A methionine, flanked by an isoleucine and followed a helical turn later by further methionines, marked the binding site on this serine kinase from Alphaproteobacteria. Around this greasy patch lay serines, arginines and a histidine. The binder was a helical miniprotein of 89 residues. All structures and outcomes here were predictions, with no measured affinity behind them.

Target sequence, possibly one domain of the kinase: MSHPDDTAPADGELRRTATITNQRGLHARASAKFVKLVATFDAEISVRRGESVVSGESIMGLMMLAAGPGTTVELRAMGVQADAAMAALLDLINRKFDEE

Starting binder: EPKSFAEKFQAYLDKHGLEEKVDEIFKDSKDDEALDAFDEIMEFAMENPDKKEALDEALKRFGGYFTAEQLEVIKSAIEIFKEVYLASQ

Structure prediction before any mutation:
């Protein structure tokens, strides 16, 4: 019932859900694309699946979520470019990480 | 209550200081063949998580794009992953 993830977002933190739809999910190449995109923004990114929250700057962390096709994750963004980062990351996911 | 798989894995990664080391291997995404090799190693290891020889075989087969130091980091991270996975069953 009381998950840490159910608390209200911190001031200035954005939270959005996204569904992973590429066939390989958050495998190494997709995770690397995610991390590379995050690095272009002045924003702190994390990703939650269930009770697990990992850094959006960690390839191993993202892979650890084991988010395959159909998996819903929650993106969290904070910082001066949080809005731009969130939009870009949602777009990357919606394009299936430019893969099948 | 037992810790979740992700909590156990993260604790082991932090204990061994491996998360940043793995990320340093792949921070330049121009190494697409290295990322593909890492995917192959992980897939091979996850297909046979209880067989120790599977990881050594995967590293031999797919590890040519990595330095010896990088291979040690990769092997350690995957050994931790497998150990946590097996303990979670």
């Amino acid at each position: 019932m009381s998950h840490p993830d159910d608390t209200a977002p911190a001031d200035g933190e954005l939270r959005r859900t996204a569904t992973i739809t590429n066939q390989r999910g958050l495998h190494a190449r997709a995770s690397a694309k995610f991390v590379k995109l995050v690095a272009t923004f002045d924003a702190e990114i994390s990703v939650r699946r269930g009770e697990s929250v990992v850094s959006g700057e960690s390839i191993m962390g993202l892979m650890m979520l084991a988010a395959g096709p159909g998996t819903t994750v929650e993106l969290r963004a904070m910082g001066v470019q949080a809005d731009a980062a969130m939009a870009a990351l949602l777009d990357l996911i919606n394009r299936k990480f430019d893969e099948e | 209550e037992p810790k979740s798989f992700a909590e156990k894995f993260q604790a082991y990664l932090d204990k061994h200081g491996l998360e940043e080391k793995v990320d340093e291997i792949f921070k330049d995404s121009k190494d697409d063949e290295a990322l593909d090799a890492f995917d192959e190693i992980m897939e091979f290891a996850m297909e046979n998580p209880d067989k120790k020889e599977a990881l050594d075989e995967a590293l031999k087969r797919f590890g040519g794009y990595f330095t010896a130091e990088q291979l040690e980091v990769i092997k350690s991270a995957i050994e931790i992953f497998k150990e946590v996975y097996l303990a979670s069953q």

Each mutant changed positions in the binder and was compared with the current lead, initially the starting design.

The first mutant, F to V at position 26 with F to W at position 38, was predicted to be deleterious. Both new side chains kept the old contacts, V26 with target I59 and W38 with target M60 and M63, and both reached target A28. However, binder D23 lost its hydrogen bond to the backbone of target I59, and binder L35 left target A32. Redistributing bulk may have disturbed the fit nearby.

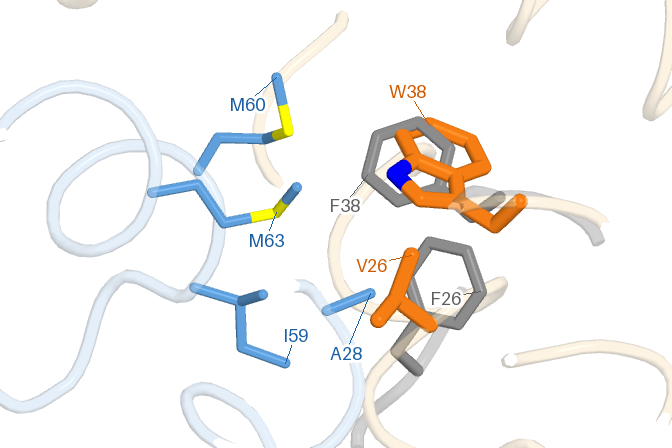
F to V at position 26 and F to W at position 38 near target A28, I59, M60 and M63, with old side chains gray, new ones orange and target residues blue. Throughout, dashed lines are the polar contacts of just the one model drawn; the text follows the consensus of the predictions, so the two can differ.

Changing F to L at position 26, D to E at position 39 and E to K at position 43 was predicted to be neutral, and the lead stayed. Binder L26 still lay against target I59. Position 43 gave up its salt bridge to target R24, but the longer E39 formed one instead, while losing hydrogen bonds to target H27 and A28. Gains and losses may have cancelled.

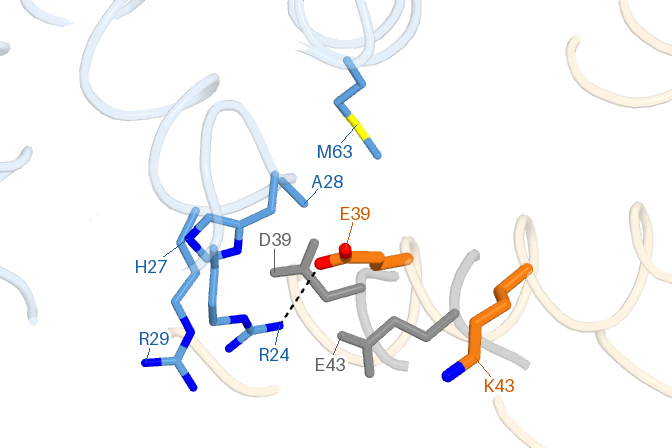
D to E at position 39 and E to K at position 43, with target R24, H27, A28 and R29.

F to Y at position 9, together with E to S at position 43, was predicted to be deleterious. The tyrosine kept the contacts with target M60 and M64, but brought a hydroxyl into nonpolar surroundings. The serine lost the salt bridge to target R24, this time without a replacement. Either could have been the cost.

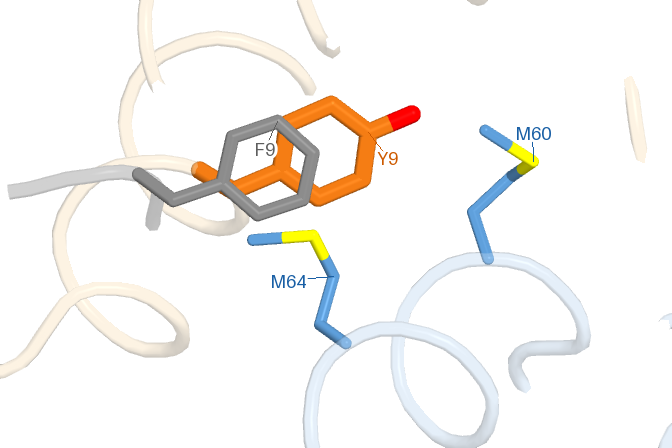
F to Y at position 9, with target M60 and M64.

A strongly deleterious prediction followed F to L at position 9, D to N at position 32 and L to N at position 35. The binder could not be placed reliably, leaving only the old contacts to reason from. Binder F9 had covered target M60 and M64, D32 had paired with target R29, and L35 had rested on target A28 and A32. Losing a ring, a charge and a hydrophobic side chain together was probably too much.

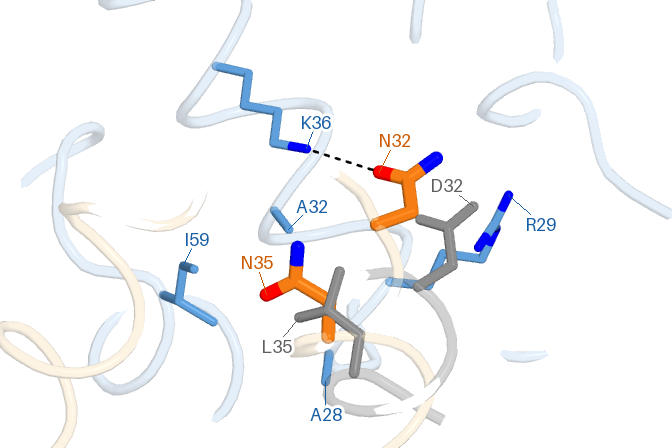
L to N at position 35 and D to N at position 32, with target A28, R29 and A32.

S to T at position 4 with D to H at position 39 was predicted to be deleterious. Position 4 only grazed the target before and after. Binder H39 kept the hydrogen bond to the backbone of target A28 but lost the one to target H27, and binder D23 lost its bond to target I59. A carboxylate probably suited this histidine- and arginine-lined edge better.

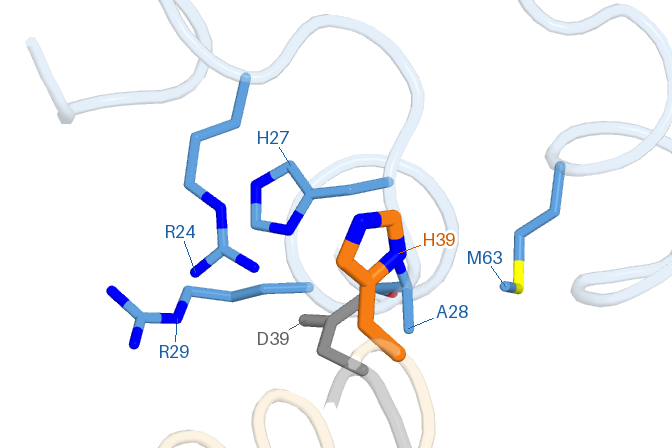
D to H at position 39, with target R24, H27, A28 and R29.

The pairing of D to Q at position 23 and F to H at position 38 was predicted to be strongly deleterious, and no dependable complex emerged. Binder D23 had hydrogen-bonded to the backbone of target I59, and F38 had nestled against target M60 and M63. Glutamine may have been too long for the first role, or histidine too polar for the second.

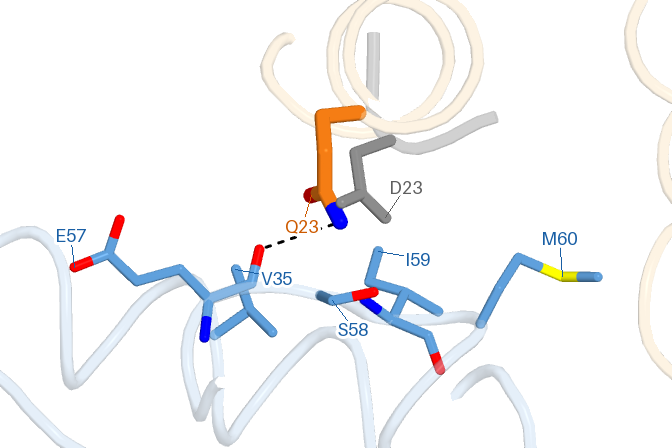
D to Q at position 23, with target E57, S58, I59 and M60.

F to Y at position 5, E to R at position 19 and F to S at position 26 were together predicted to be strongly deleterious, again leaving the binding mode uncertain. Binder F5 had only brushed target M64, but E19 had hydrogen-bonded to target S58 and F26 had covered target I59. The charge reversal and the loss of nonpolar cover were both plausible causes.

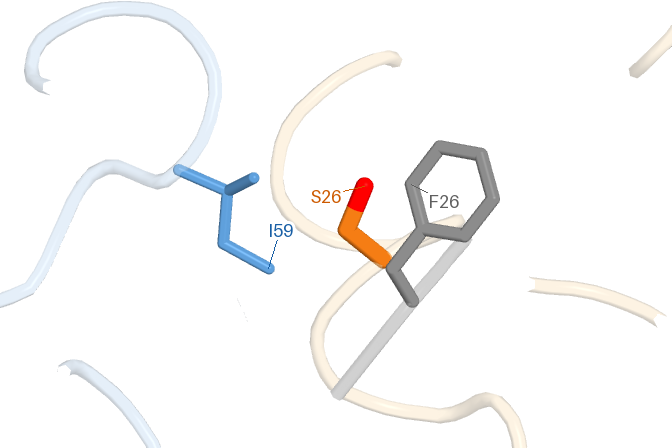
F to S at position 26, with target I59.

Q to D at position 10 with D to N at position 23 was predicted to be beneficial, and this mutant became the current lead. Binder Q10 had made no lasting contact, whereas D10 touched target V54 and G61 and hydrogen-bonded to target S58 and the backbone of S55. Short carboxylates readily accept such bonds. Binder N23 bonded to the backbone of target E57 and leaned on I59, while binder S4 and E7 engaged target S52 and V53. The broader interface probably explained the gain.

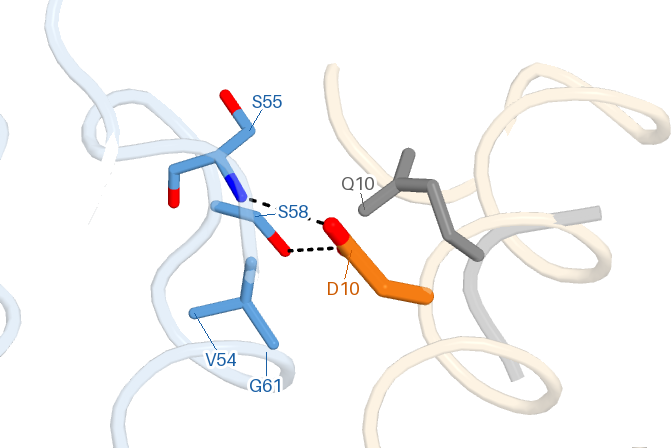
Q to D at position 10, with the old binder laid onto the new pose beside target V54, S55, S58 and G61.

L to W at position 35 combined with M to F at position 42 was predicted to be strongly deleterious. Binder L35 had fitted against target A28, R29 and A32, and the tryptophan lost A28. Binder M42 had lain against target M60 and M63, whereas the phenylalanine merely skimmed M60. Rigid rings apparently fitted less well than the aliphatic chains they replaced.

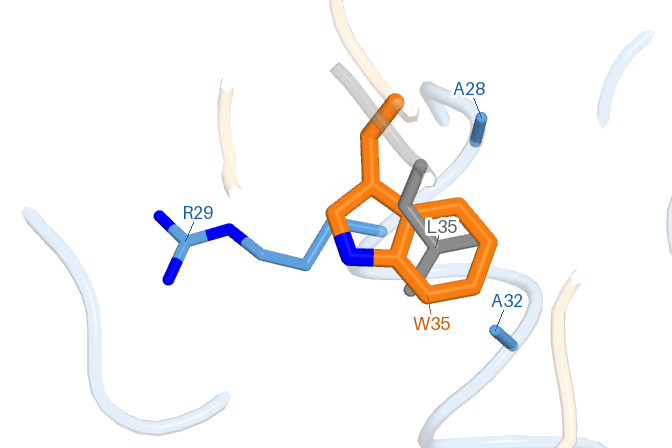
L to W at position 35, with target A28, R29 and A32.

For E to K at position 24 with M to F at position 42, the prediction was deleterious. Neither residue at position 24 held the target. Binder F42 traded target M60 and M63 for M64, and binder D10 lost target V54, S55 and G61, suggesting that the ring had shifted the interface.

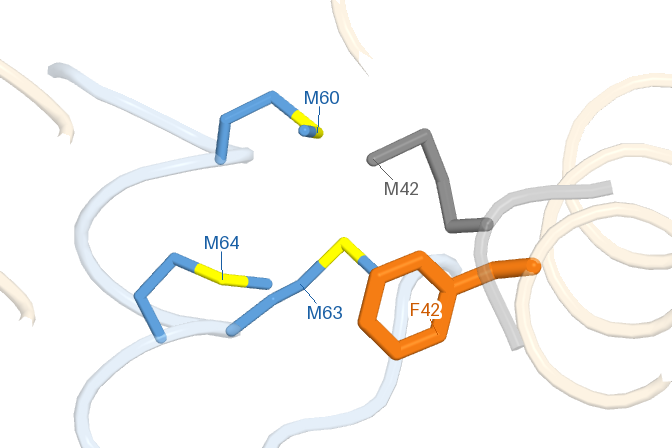
M to F at position 42, with target M60, M63 and M64.

K to L at position 27 with L to W at position 35 was predicted to be strongly deleterious. Binder K27 had hardly reached target K36, while the leucine settled against it and V35. The tryptophan left target A28 and spread toward K33 and K36. Meanwhile binder D10 lost target V54 and G61, and binder M42 lost target M60. New contacts at one edge seemed to come at the expense of established ones.

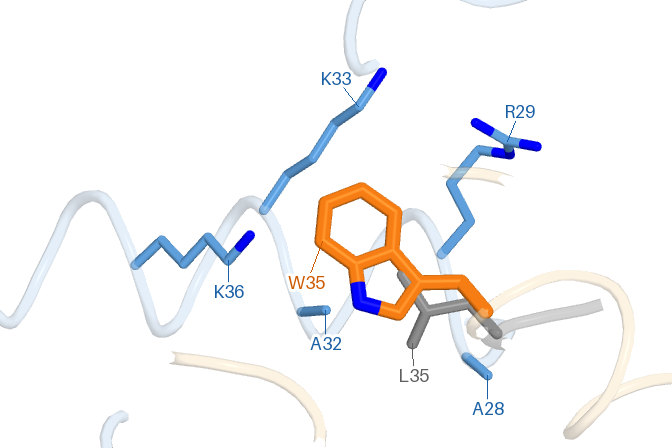
L to W at position 35, with target A28, R29, A32, K33 and K36.

S to T at position 4, H to L at position 16 and L to V at position 18 were jointly predicted to be beneficial, and all were carried forward. Threonine kept the serine's hydrogen bond to target S52 and, with its extra methyl, also reached target E51. Positions 16 and 18 stayed off the interface, but neighbouring binder E19 gained a bond to the backbone of target S58. The benefit could have been direct or indirect.

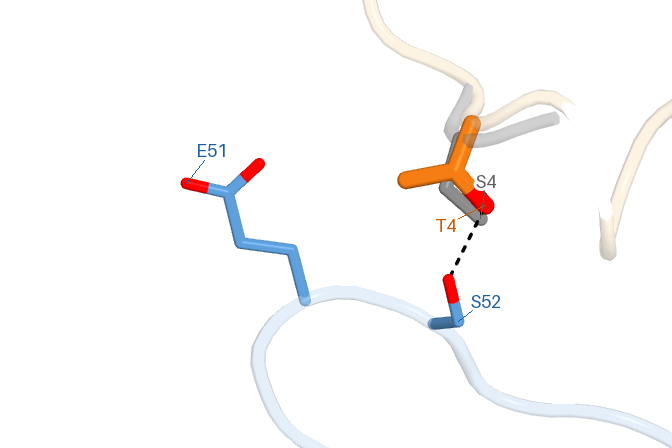
S to T at position 4, with target E51 and S52.

On this new lead, K to L at position 27 with L to W at position 35 was again predicted to be strongly deleterious. Binder L27 reached target V35, K36 and I59, and W35 touched target R29 and A32 as the leucine had. Yet binder D10 and E19 lost their bonds to the backbone of target S55 and S58, respectively. The added bulk may have levered the binder away from these serines.

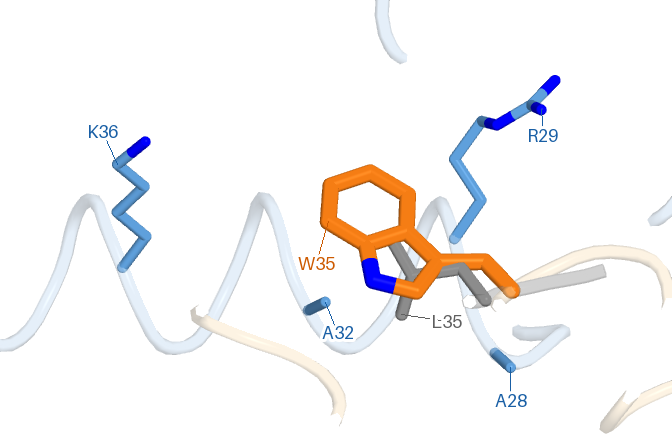
L to W at position 35, with target A28, R29, A32 and K36.

The mutant with L to Q at position 59 and L to M at position 71 was predicted to be beneficial and became the current lead. Neither position contacted the target, before or after. Elsewhere, binder K27 settled against target V35 and K36, and binder D28 formed a salt bridge with that lysine, while binder F26 and L35 drew away from target I59 and A32. A small rearrangement of the binder's helices was possible, but the contacts did not reveal the cause.

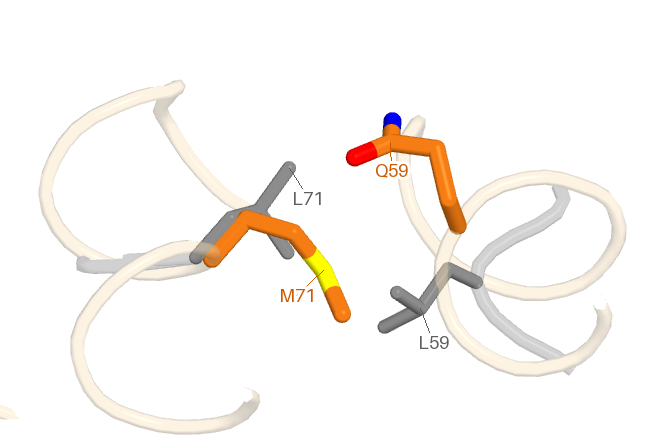
L to Q at position 59 and L to M at position 71, with no target residue close enough to draw.

F to M at position 26 with L to W at position 35 was predicted to be strongly deleterious. Binder M26 met target A28 and I59, and W35 added target A32, but binder D10, K27 and D28 lost their respective contacts with target V54, V35 and K36. Tryptophan at position 35 had now accompanied a large setback with different partners, making it the likely culprit, although it was never tested alone.

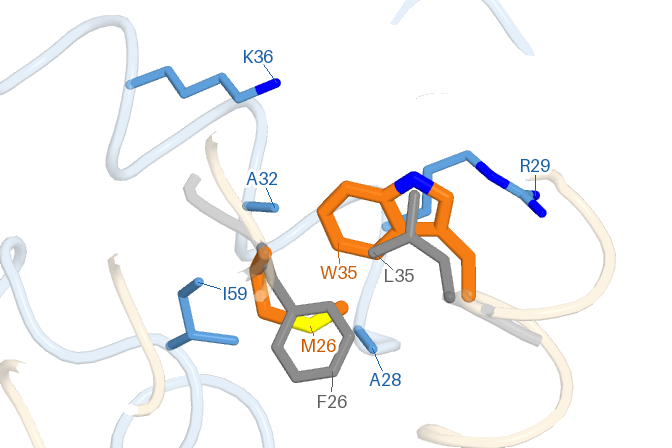
L to W at position 35 and F to M at position 26, with target A28, R29, A32 and I59.

D to M at position 10, D to Q at position 32 and M to V at position 42 were predicted to be neutral overall, so the lead was retained. Binder M10 exchanged the aspartate's hydrogen bonds for nonpolar contact with target M60, while still touching G61. Binder Q32 hydrogen-bonded to target R29 without the salt bridge, and V42 kept target M60 and M63. Hydrophobic contact may have offset the polar losses.

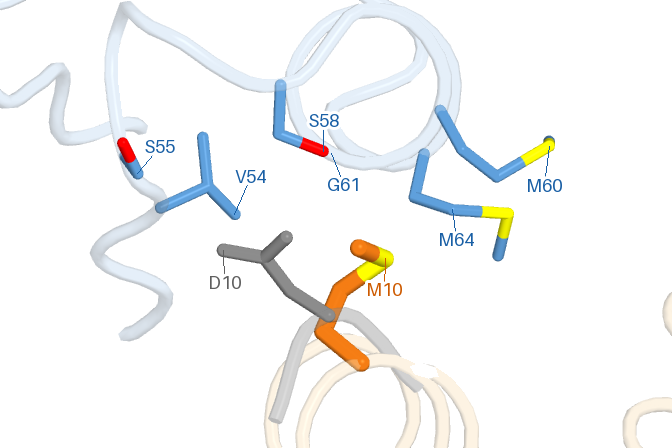
D to M at position 10, with target V54, S55, S58, M60 and G61.

The best design overall was therefore the lead carrying T4, D10, L16, V18, N23, Q59 and M71. It was predicted to be far better than the start, with a confidently modelled interface.

Final binder: EPKTFAEKFDAYLDKLGVEEKVNEIFKDSKDDEALDAFDEIMEFAMENPDKKEALDEAQKRFGGYFTAEQMEVIKSAIEIFKEVYLASQ

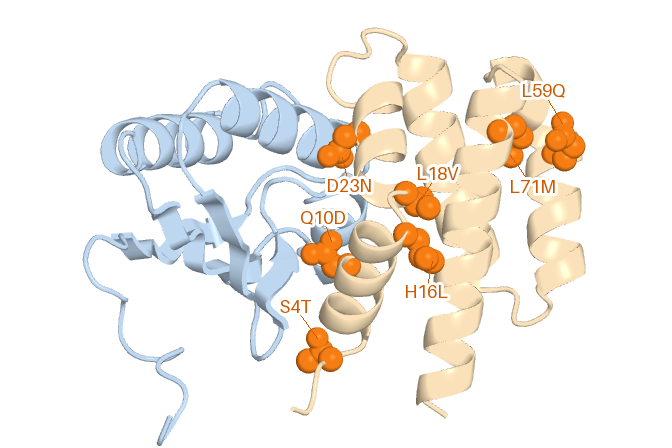
The final complex, with the target pale blue, the binder pale orange and side chains that differ from the start as orange spheres.

For this target, the predictions favored a nonpolar centre with a polar rim. Binder F9, F38 and M42, supported by F5, L13, V22, M46 and F81, covered the patch formed by target M60, M63 and M64. Position 42 appeared to accept methionine or valine, and leucine suited position 35, against target A28 and R29. On one side, binder T4, E7, D10, E19 and N23 hydrogen-bonded to the target stretch from S52 to I59, although methionine also seemed tolerable at position 10. On the other, binder D32, D36 and D39 met target R24, H27 and R29, and binder D28 paired with target K36, so acidic side chains were the natural choice.

The clearest things to avoid were tryptophan at position 35 and phenylalanine at position 42. More tentatively, because the changes came in groups, the predictions disfavored replacing F9 or F38, making position 26 or 35 polar, or removing the acid at position 19 or 39. They rewarded a fit that kept both rims engaged over extra bulk in any one place.